The target is a TfoX N-terminal domain-containing protein from Pseudomonadota, and the sequence used here may be a single domain of it.

Target sequence: MTHDPQLLQVTLAEAAPVDLDIAFRSMFGGIMAYAEGKPFASLSDVGLALKLTGEGREALLALPGAKPLRYAPDQPPSKSYVLVPEAMQSTPDTLRSWVARCISGLPSKRMRKE

The site spans several strands and their neighbouring loops, with aromatic, methionine and proline side chains set among charged ones. Facing it is a 68-residue minibinder that makes its contacts through two helices.

Starting binder sequence: SMSREEILREMERKVEEMDRQLREMEREIAEMLEREGNVKGAREEADDMRWMIKIRKEKLIKRYLSLL

Structure prediction before any mutation:
Amino acid sequence: MTHDPQLLQVTLAEAAPVDLDIAFRSMFGGIMAYAEGKPFASLSDVGLALKLTGEGREALLALPGAKPLRYAPDQPPSKSYVLVPEAMQSTPDTLRSWVARCISGLPSKRMRKE
Amino acid sequence: SMSREEILREMERKVEEMDRQLREMEREIAEMLEREGNVKGAREEADDMRWMIKIRKEKLIKRYLSLL
Repeated sequence: MTHDPQLLQVTLAEAAPVDLDIAFRSMFGGIMAYAEGKPFASLSDVGLALKLTGEGREALLALPGAKPLRYAPDQPPSKSYVLVPEAMQSTPDTLRSWVARCISGLPSKRMRKE
Repeated sequence: SMSREEILREMERKVEEMDRQLREMEREIAEMLEREGNVKGAREEADDMRWMIKIRKEKLIKRYLSLL
């Protein structure tokens, strides 16, 4: 059940759409993934988690094996980050769809002053 | 294979790096609060990250102390 954040980084990078600039940042013994300066994924020894709110969060949680991100058993779960099912780590097309959905929820900026 | 002094020095170095990363993240979250206007969401993100570093720091320290 222990995950390797660097292997998860490879998995996420292979799933990300090529037209998106994804950045990875080593933090706290894990890795955080960013799109357009905003965090959207947590890669740690507990797994690969995506930041989703609203309908997107509910839809991901409905998948068997998905659950709210929890860093320790005795701590409240994240209200935003959802651990993806472990099976999704080996299904890149499915993961790519969820990554795209997660990132499309980020605000557009600077080119929209009208 | 590491001496006690080397183990403690390496533990301290890694803890200091985690503290530096936390300070950097806190600054970035403050900047995000100013830009986003979403104080509740940004505060929840900060709380999650403080939780993460707390757990990760505790695990690191325990691992190094077990080597003594």

All structures and changes in binding described here come from computation, not from measurement.

At the start, binder Met18, Gln21, Ile53 and Arg56 gather around target Phe28, while binder Trp51, Met52 and Ile55 lie along the target loop that holds Tyr71, Gln75 and Pro76. Each candidate is made from the baseline, meaning the best design so far, and is compared with it.

## Candidate 1: Glu45Trp and Met52Trp

Next to the baseline, the Glu45Trp and Met52Trp variant is predicted to bind worse. On helix 2, Glu45 originally forms a salt bridge with target Lys51, and Met52 rests against target Tyr71. The variant cannot be placed reliably, so its contacts are unknown. Two bulky rings may be hard to accommodate, but neither can be singled out.

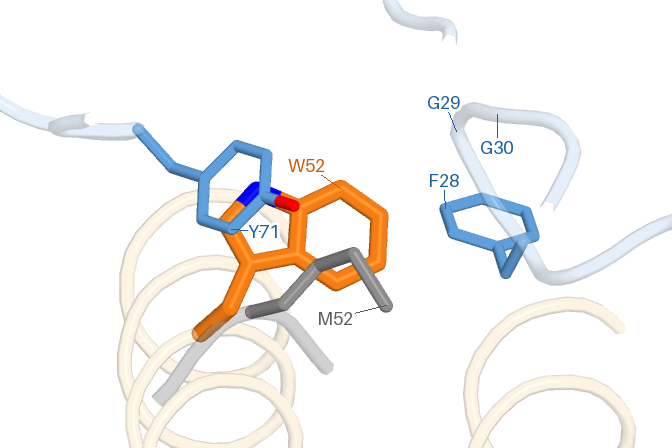
Met52Trp near target Phe28, Gly29, Gly30 and Tyr71, with the old side chain gray, the new one orange and target residues blue. In every panel, a dashed line is a polar contact in that particular model; the description keeps to bonds found in a majority of the models.

## Candidate 2: Met18Phe

The Met18Phe variant's predicted binding parallels the baseline's. Met18, on helix 1, touches target Phe28. A phenylalanine could in principle meet it ring to ring, but the variant's position on the target is too uncertain to tell. The starting design remains the baseline.

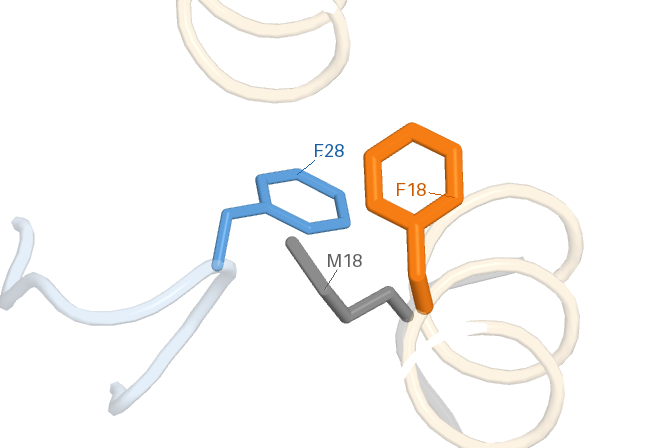
Met18Phe shown with target Phe28.

## Candidate 3: Met25Val and Ile55Phe

The Met25Val and Ile55Phe mutant looks like a large improvement in predicted binding. On helix 1, Val25 keeps the methionine's contact with target Met27. On helix 2, Ile55 touches only target Gln75, whereas Phe55 lies against both Gln75 and Pro76, with a backbone hydrogen bond to Gln75. Binder Leu22, Met49 and Trp51 also gain contacts with target Phe28, Pro39 and Leu69, respectively.

Aromatic rings often sit well against proline, so Phe55 may help seat the helix, although its share cannot be separated from that of Val25. Both mutations enter the baseline.

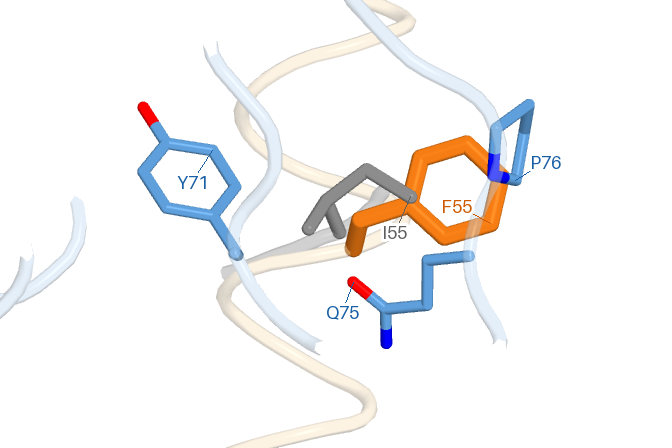
Ile55Phe with target Tyr71, Gln75 and Pro76, the old binder laid onto the new pose.

## Candidate 4: Glu45Met and Met49Gln

Compared with the new baseline, the Glu45Met and Met49Gln variant is expected to bind worse. Glu45 now rests on target Pro39, and methionine extends that contact to target Lys38 and Pro107. One helical turn along, Met49 touches target Met32 and Pro39, but glutamine keeps only Pro39. A polar amide may suit this greasy patch poorly, or the lost charge at position 45 may matter. Neither mutation is kept.

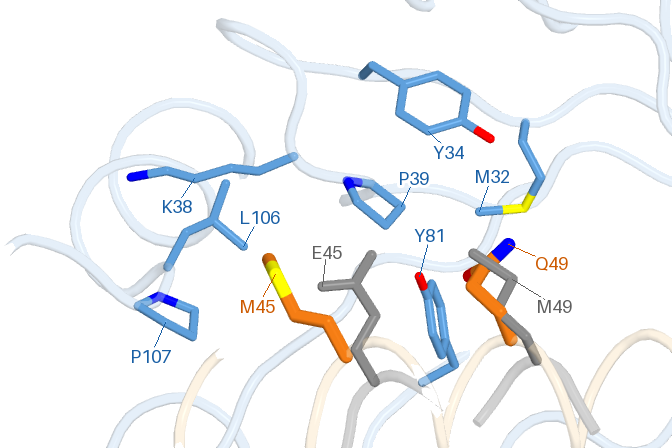
Met49Gln and Glu45Met with target Met32, Tyr34, Lys38, Pro39, Tyr81, Leu106 and Pro107.

## Candidate 5: Glu45Arg

The Glu45Arg variant's computed binding is on a par with the baseline's. Arginine stays against target Pro39 and adds a hydrogen bond to the backbone of target Gly37. Meanwhile, binder Met32 leaves target Gly37 and Lys38, and binder Met49 leaves target Met32. Tolerance of a charge reversal suggests that position 45 does not need an acid. Glu45 stays.

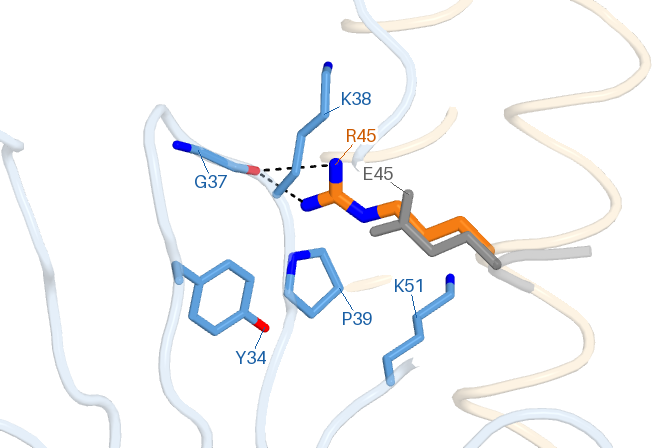
Glu45Arg with target Tyr34, Gly37, Lys38, Pro39 and Lys51.

## Candidate 6: Met49Tyr

Honestly, the Met49Tyr mutant looks like a wash in the prediction. Tyrosine trades the methionine's contacts with target Met32 and Pro39 for packing against Met27 and Phe28 and a hydrogen bond to Tyr34. Binder Trp51 gains a hydrogen bond to the backbone of target Pro77, while binder Met32 loses target Gly37. Gains and losses plausibly cancel, and the baseline stands.

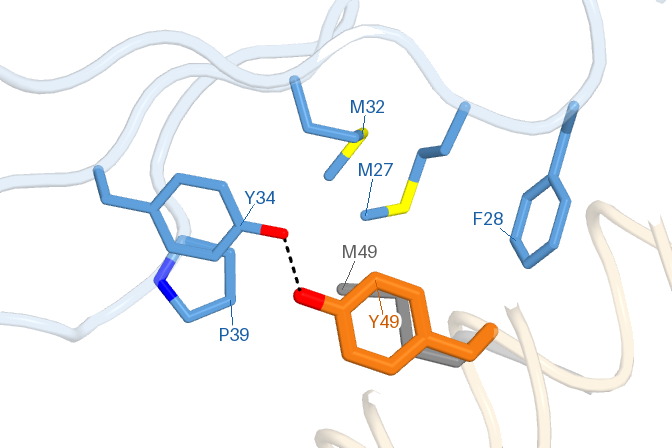
Met49Tyr with target Met27, Phe28, Met32, Tyr34 and Pro39.

## Candidate 7: Asp48Trp

Next to the baseline, the Asp48Trp variant is predicted to bind far worse. Asp48, on helix 2, forms a salt bridge with target Lys51, hydrogen-bonds to target Ser80 and touches target Tyr81. No dependable pose emerges with tryptophan. A large neutral ring probably cannot stand in for a small acid among these polar partners.

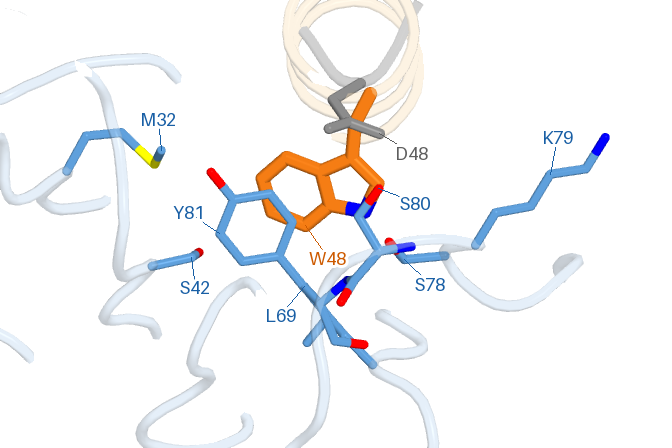
Asp48Trp laid onto the earlier design's pose, with target Met32, Ser42, Leu69, Ser78, Lys79, Ser80 and Tyr81.

## Candidate 8: Arg56Met and Lys59Asn

In modelled binding, the Arg56Met and Lys59Asn variant falls far short of the baseline. On helix 2, Arg56 hydrogen-bonds to the target backbone at Phe28 and Gly29, while Lys59 pairs with target Asp45 and bonds to the backbone of target Tyr71. Met56 offers only packing, against target Met27, Gly30 and Met32, and Asn59 reduces the salt bridge to a hydrogen bond. Losing long, positively charged donors is a likely cause, though the cost cannot be divided between them.

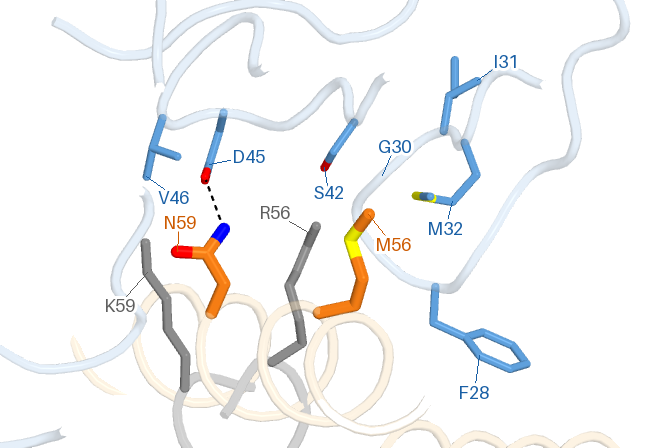
Arg56Met and Lys59Asn with target Phe28, Gly30, Ile31, Met32, Ser42, Asp45 and Val46.

## Candidate 9: Phe55Tyr

The Phe55Tyr mutant looks like a large step backward in predicted binding. The ring leaves target Gln75 and Pro76 for Tyr71, and the binder shifts. Binder Glu45 gains a salt bridge with target Lys51, but binder Leu22 loses target Phe28. Since only a hydroxyl has been added, the original seat seems to disfavor a polar group on the ring.

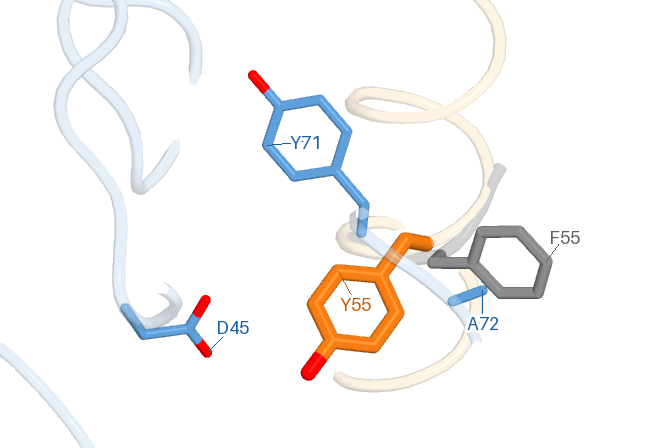
Phe55Tyr with target Asp45, Tyr71 and Ala72, the old binder laid onto the new pose.

## Candidate 10: Met49Leu and Lys59Trp

Against the baseline, the Met49Leu and Lys59Trp variant is computed to bind worse. Leu49 touches target Phe28 in place of Met32 and Pro39. Trp59 only grazes target Asp45, Tyr71 and Gln75, giving up the lysine's salt bridge and hydrogen bond. Binder Gln21 and Leu22 also lose their packing against target Phe28. The missing charge pair may contribute, but either mutation could be responsible.

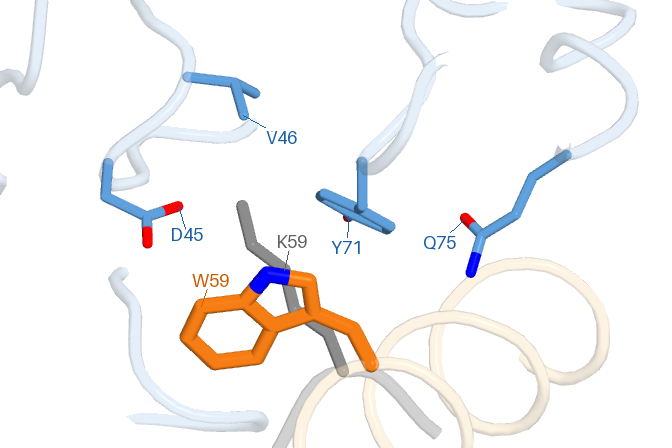
Lys59Trp with target Asp45, Val46, Tyr71 and Gln75.

## Candidate 11: Phe55His

The Phe55His variant's predicted binding trails the baseline's by a wide margin. Histidine abandons target Gln75 and Pro76 and hydrogen-bonds to target Asp45 and the Tyr71 backbone. The binder moves, and its Asp48 loses the salt bridge with target Lys51. As with tyrosine, a more polar ring appears to draw the binder into a poorer arrangement, despite the new hydrogen bonds.

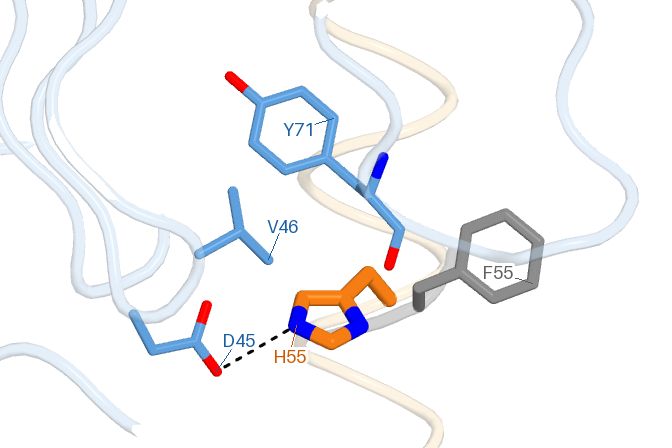
Phe55His with target Asp45, Val46 and Tyr71, the old binder laid onto the new pose.

## Candidate 12: Asp48Ser and Met52Gly

The Asp48Ser and Met52Gly mutant looks like a major setback in the prediction. In the baseline, Asp48 pairs with target Lys51, and Met52 nestles among target Phe28, Met32, Tyr71 and Tyr81. The variant has no trustworthy pose, leaving only general chemistry as a guide. Serine lacks the charge, while glycine removes the side chain and tends to destabilize helices, so both could contribute.

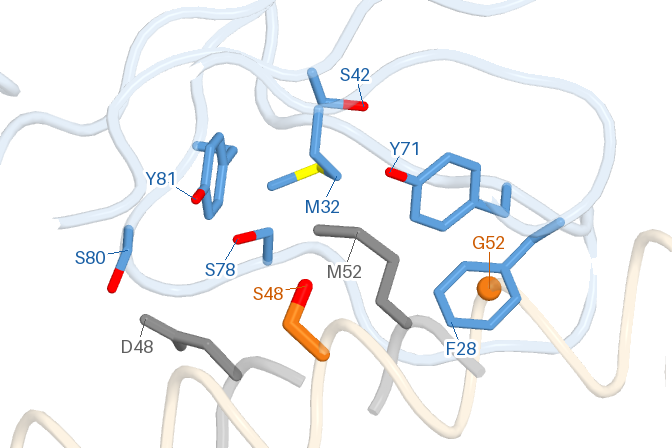
Asp48Ser and Met52Gly with target Phe28, Met32, Ser42, Tyr71, Ser78, Ser80 and Tyr81.

## Candidate 13: Gln21Ser

Next to the baseline, the Gln21Ser variant is expected to bind far worse. From helix 1, Gln21 hydrogen-bonds to the target backbone at Ser26 and Phe28 and lies against target Met27 and Phe28. Serine retains only the packing against Phe28. Although it can form hydrogen bonds, it is probably too short to reach these partners.

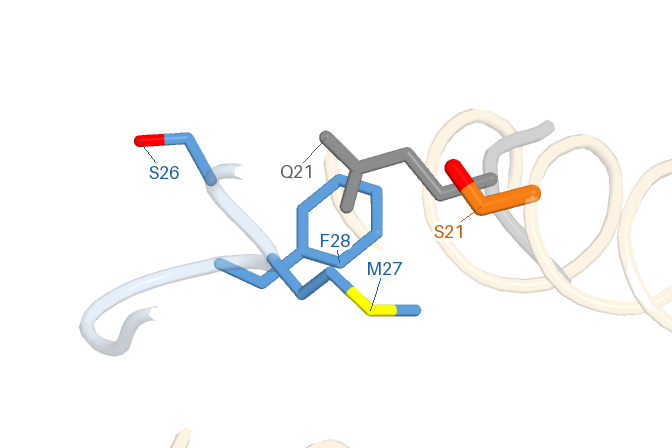
Gln21Ser with target Ser26, Met27 and Phe28.

## Candidate 14: Gly41Tyr

In predicted binding, the Gly41Tyr variant outperforms the baseline. Gly41, on helix 2, has no consistent contact with the target, whereas tyrosine reaches target Lys38 and Pro107. Binder Met32 loses its contact with target Gly37. The added packing plausibly outweighs that loss, and replacing glycine may also steady the helix. Tyr41 joins Val25 and Phe55 in the baseline.

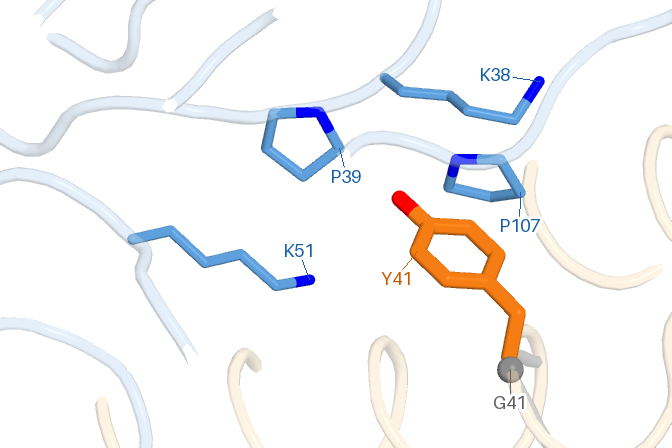
Gly41Tyr with target Lys38, Pro39, Lys51 and Pro107.

## Candidate 15: Gln21Glu

Honestly, the Gln21Glu mutant looks like a wash in computed binding. Glutamate preserves the packing against target Met27 and Phe28 and the hydrogen bond to the Phe28 backbone. The bond to target Ser26 disappears, as does one between binder Glu58 and target Gln75. Taken with the serine result, this suggests that reach matters more here than charge. Gln21 stays.

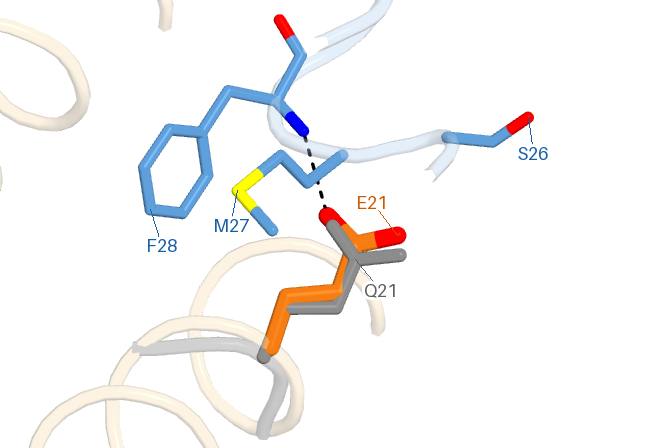
Gln21Glu with target Ser26, Met27 and Phe28.

## Candidate 16: Met52Phe and Phe55Met

The Met52Phe and Phe55Met variant is predicted to bind about as well as the baseline. Phe52 keeps the methionine's target neighbours and adds Ser42 and Leu69. Met55 still covers target Gln75 and Pro76 and also touches Tyr71, while binder Lys62 loses its salt bridge with target Asp74. Both positions remain nonpolar, which may explain the tolerance, although one mutation could be offsetting the other. Neither is carried forward.

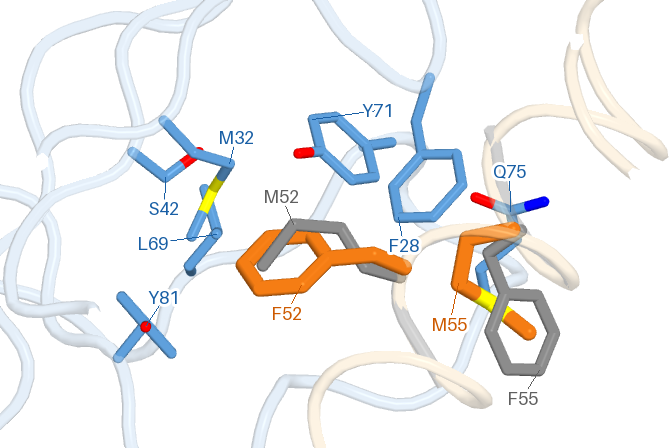
Met52Phe and Phe55Met with target Phe28, Met32, Ser42, Leu69, Tyr71, Gln75 and Tyr81.

## Candidate 17: Trp51Ile

The Trp51Ile variant's modelled binding is far weaker than the baseline's. Trp51, on helix 2, spreads across target Leu69, Tyr71, Pro77 and Ser78 and hydrogen-bonds to the backbone of target Pro76. Isoleucine merely brushes Tyr71. It has neither the broad face nor the ring NH of tryptophan, which likely accounts for the loss.

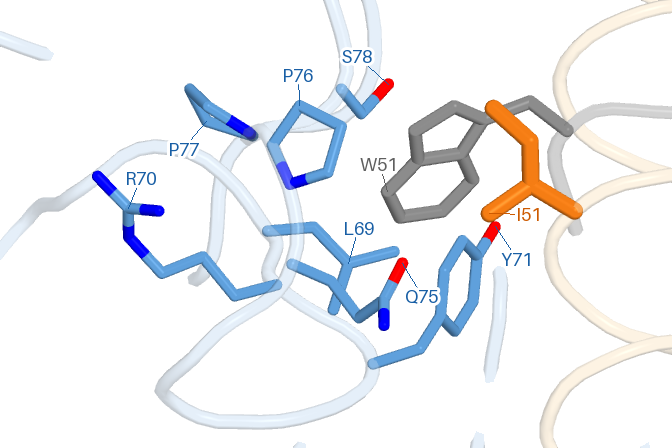
Trp51Ile with target Leu69, Arg70, Tyr71, Gln75, Pro76, Pro77 and Ser78.

## Candidate 18: Met52Tyr

The Met52Tyr mutant looks like a large step backward in the prediction. Tyrosine gives up the methionine's contacts with target Phe28, Met32 and Tyr81 and hydrogen-bonds to the target backbone at Met27 and Gly30. The binder repositions, separating its Asp48 from target Lys51. Because phenylalanine is tolerated here, at least alongside Met55, the hydroxyl seems a likelier cause than the ring.

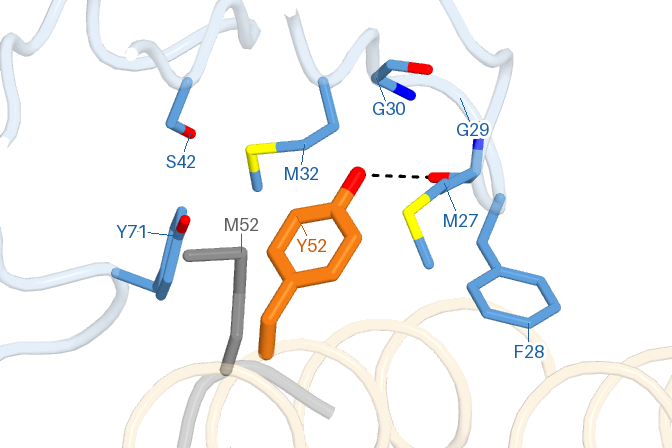
Met52Tyr with target Met27, Phe28, Gly29, Gly30, Met32, Ser42 and Tyr71.

## Candidate 19: Ile53His

Next to the baseline, the Ile53His variant is predicted to bind better. Both side chains sit on helix 2 against target Phe28. Binder Met49 gains a contact with target Met27, and binder Gln21 loses its hydrogen bond to the backbone of target Ser26. Histidine's ring may pair well with Phe28, but the contacts do not clearly explain the gain. His53 is kept.

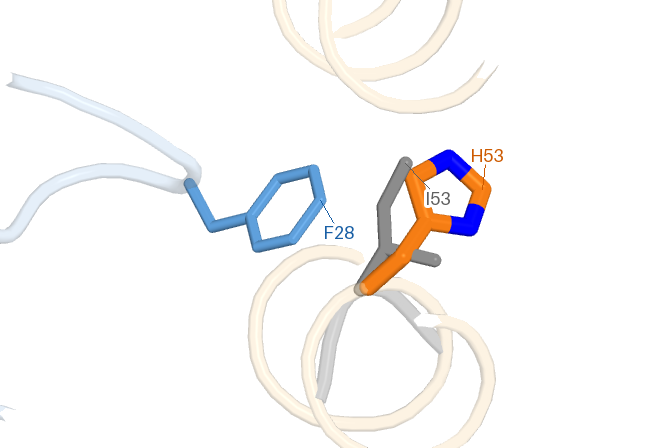
Ile53His shown with target Phe28.

## The resulting design and what the target favors

The best design overall carries Met25Val, Gly41Tyr, Ile53His and Ile55Phe, and is predicted to bind far better than the start, with a confidently modelled interface.

Final binder sequence: SMSREEILREMERKVEEMDRQLREVEREIAEMLEREGNVKYAREEADDMRWMHKFRKEKLIKRYLSLL

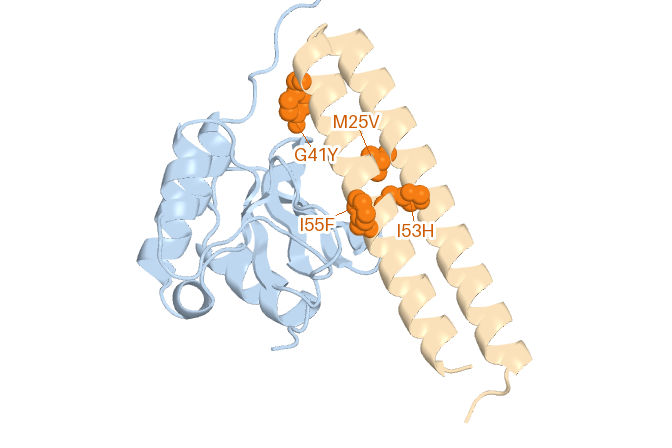
The whole final complex, with the target pale blue, the binder pale orange and side chains that differ from the start as orange spheres.

The predictions favor an interface carried mainly by helix 2, with a broad tryptophan at binder position 51 against the target's proline-bearing loop and nonpolar side chains at 52 and 55. Methionine and phenylalanine serve at those two positions in either order. Around this core, the predictions favor a small acid at 48 for target Lys51, and long, positively charged donors at 56 and 59 for the target's backbone and Asp45, though those two are only tested in double mutants.

On helix 1, binder position 21 appears to need the reach of glutamine or glutamate to meet the target backbone at Phe28, and valine at 25 suffices to touch target Met27. Tyrosine at 41 and histidine at 53 each improve predicted binding, while positions 18, 45 and 49 accept some single mutations without gain.

The predictions argue against shortening binder residues 21 or 51, placing a bulky ring at 48, or stripping the charges from 56 and 59. They also disfavor tyrosine at 52 and tyrosine or histidine at 55, where new hydrogen bonds come at the price of a shifted binder and much weaker expected binding.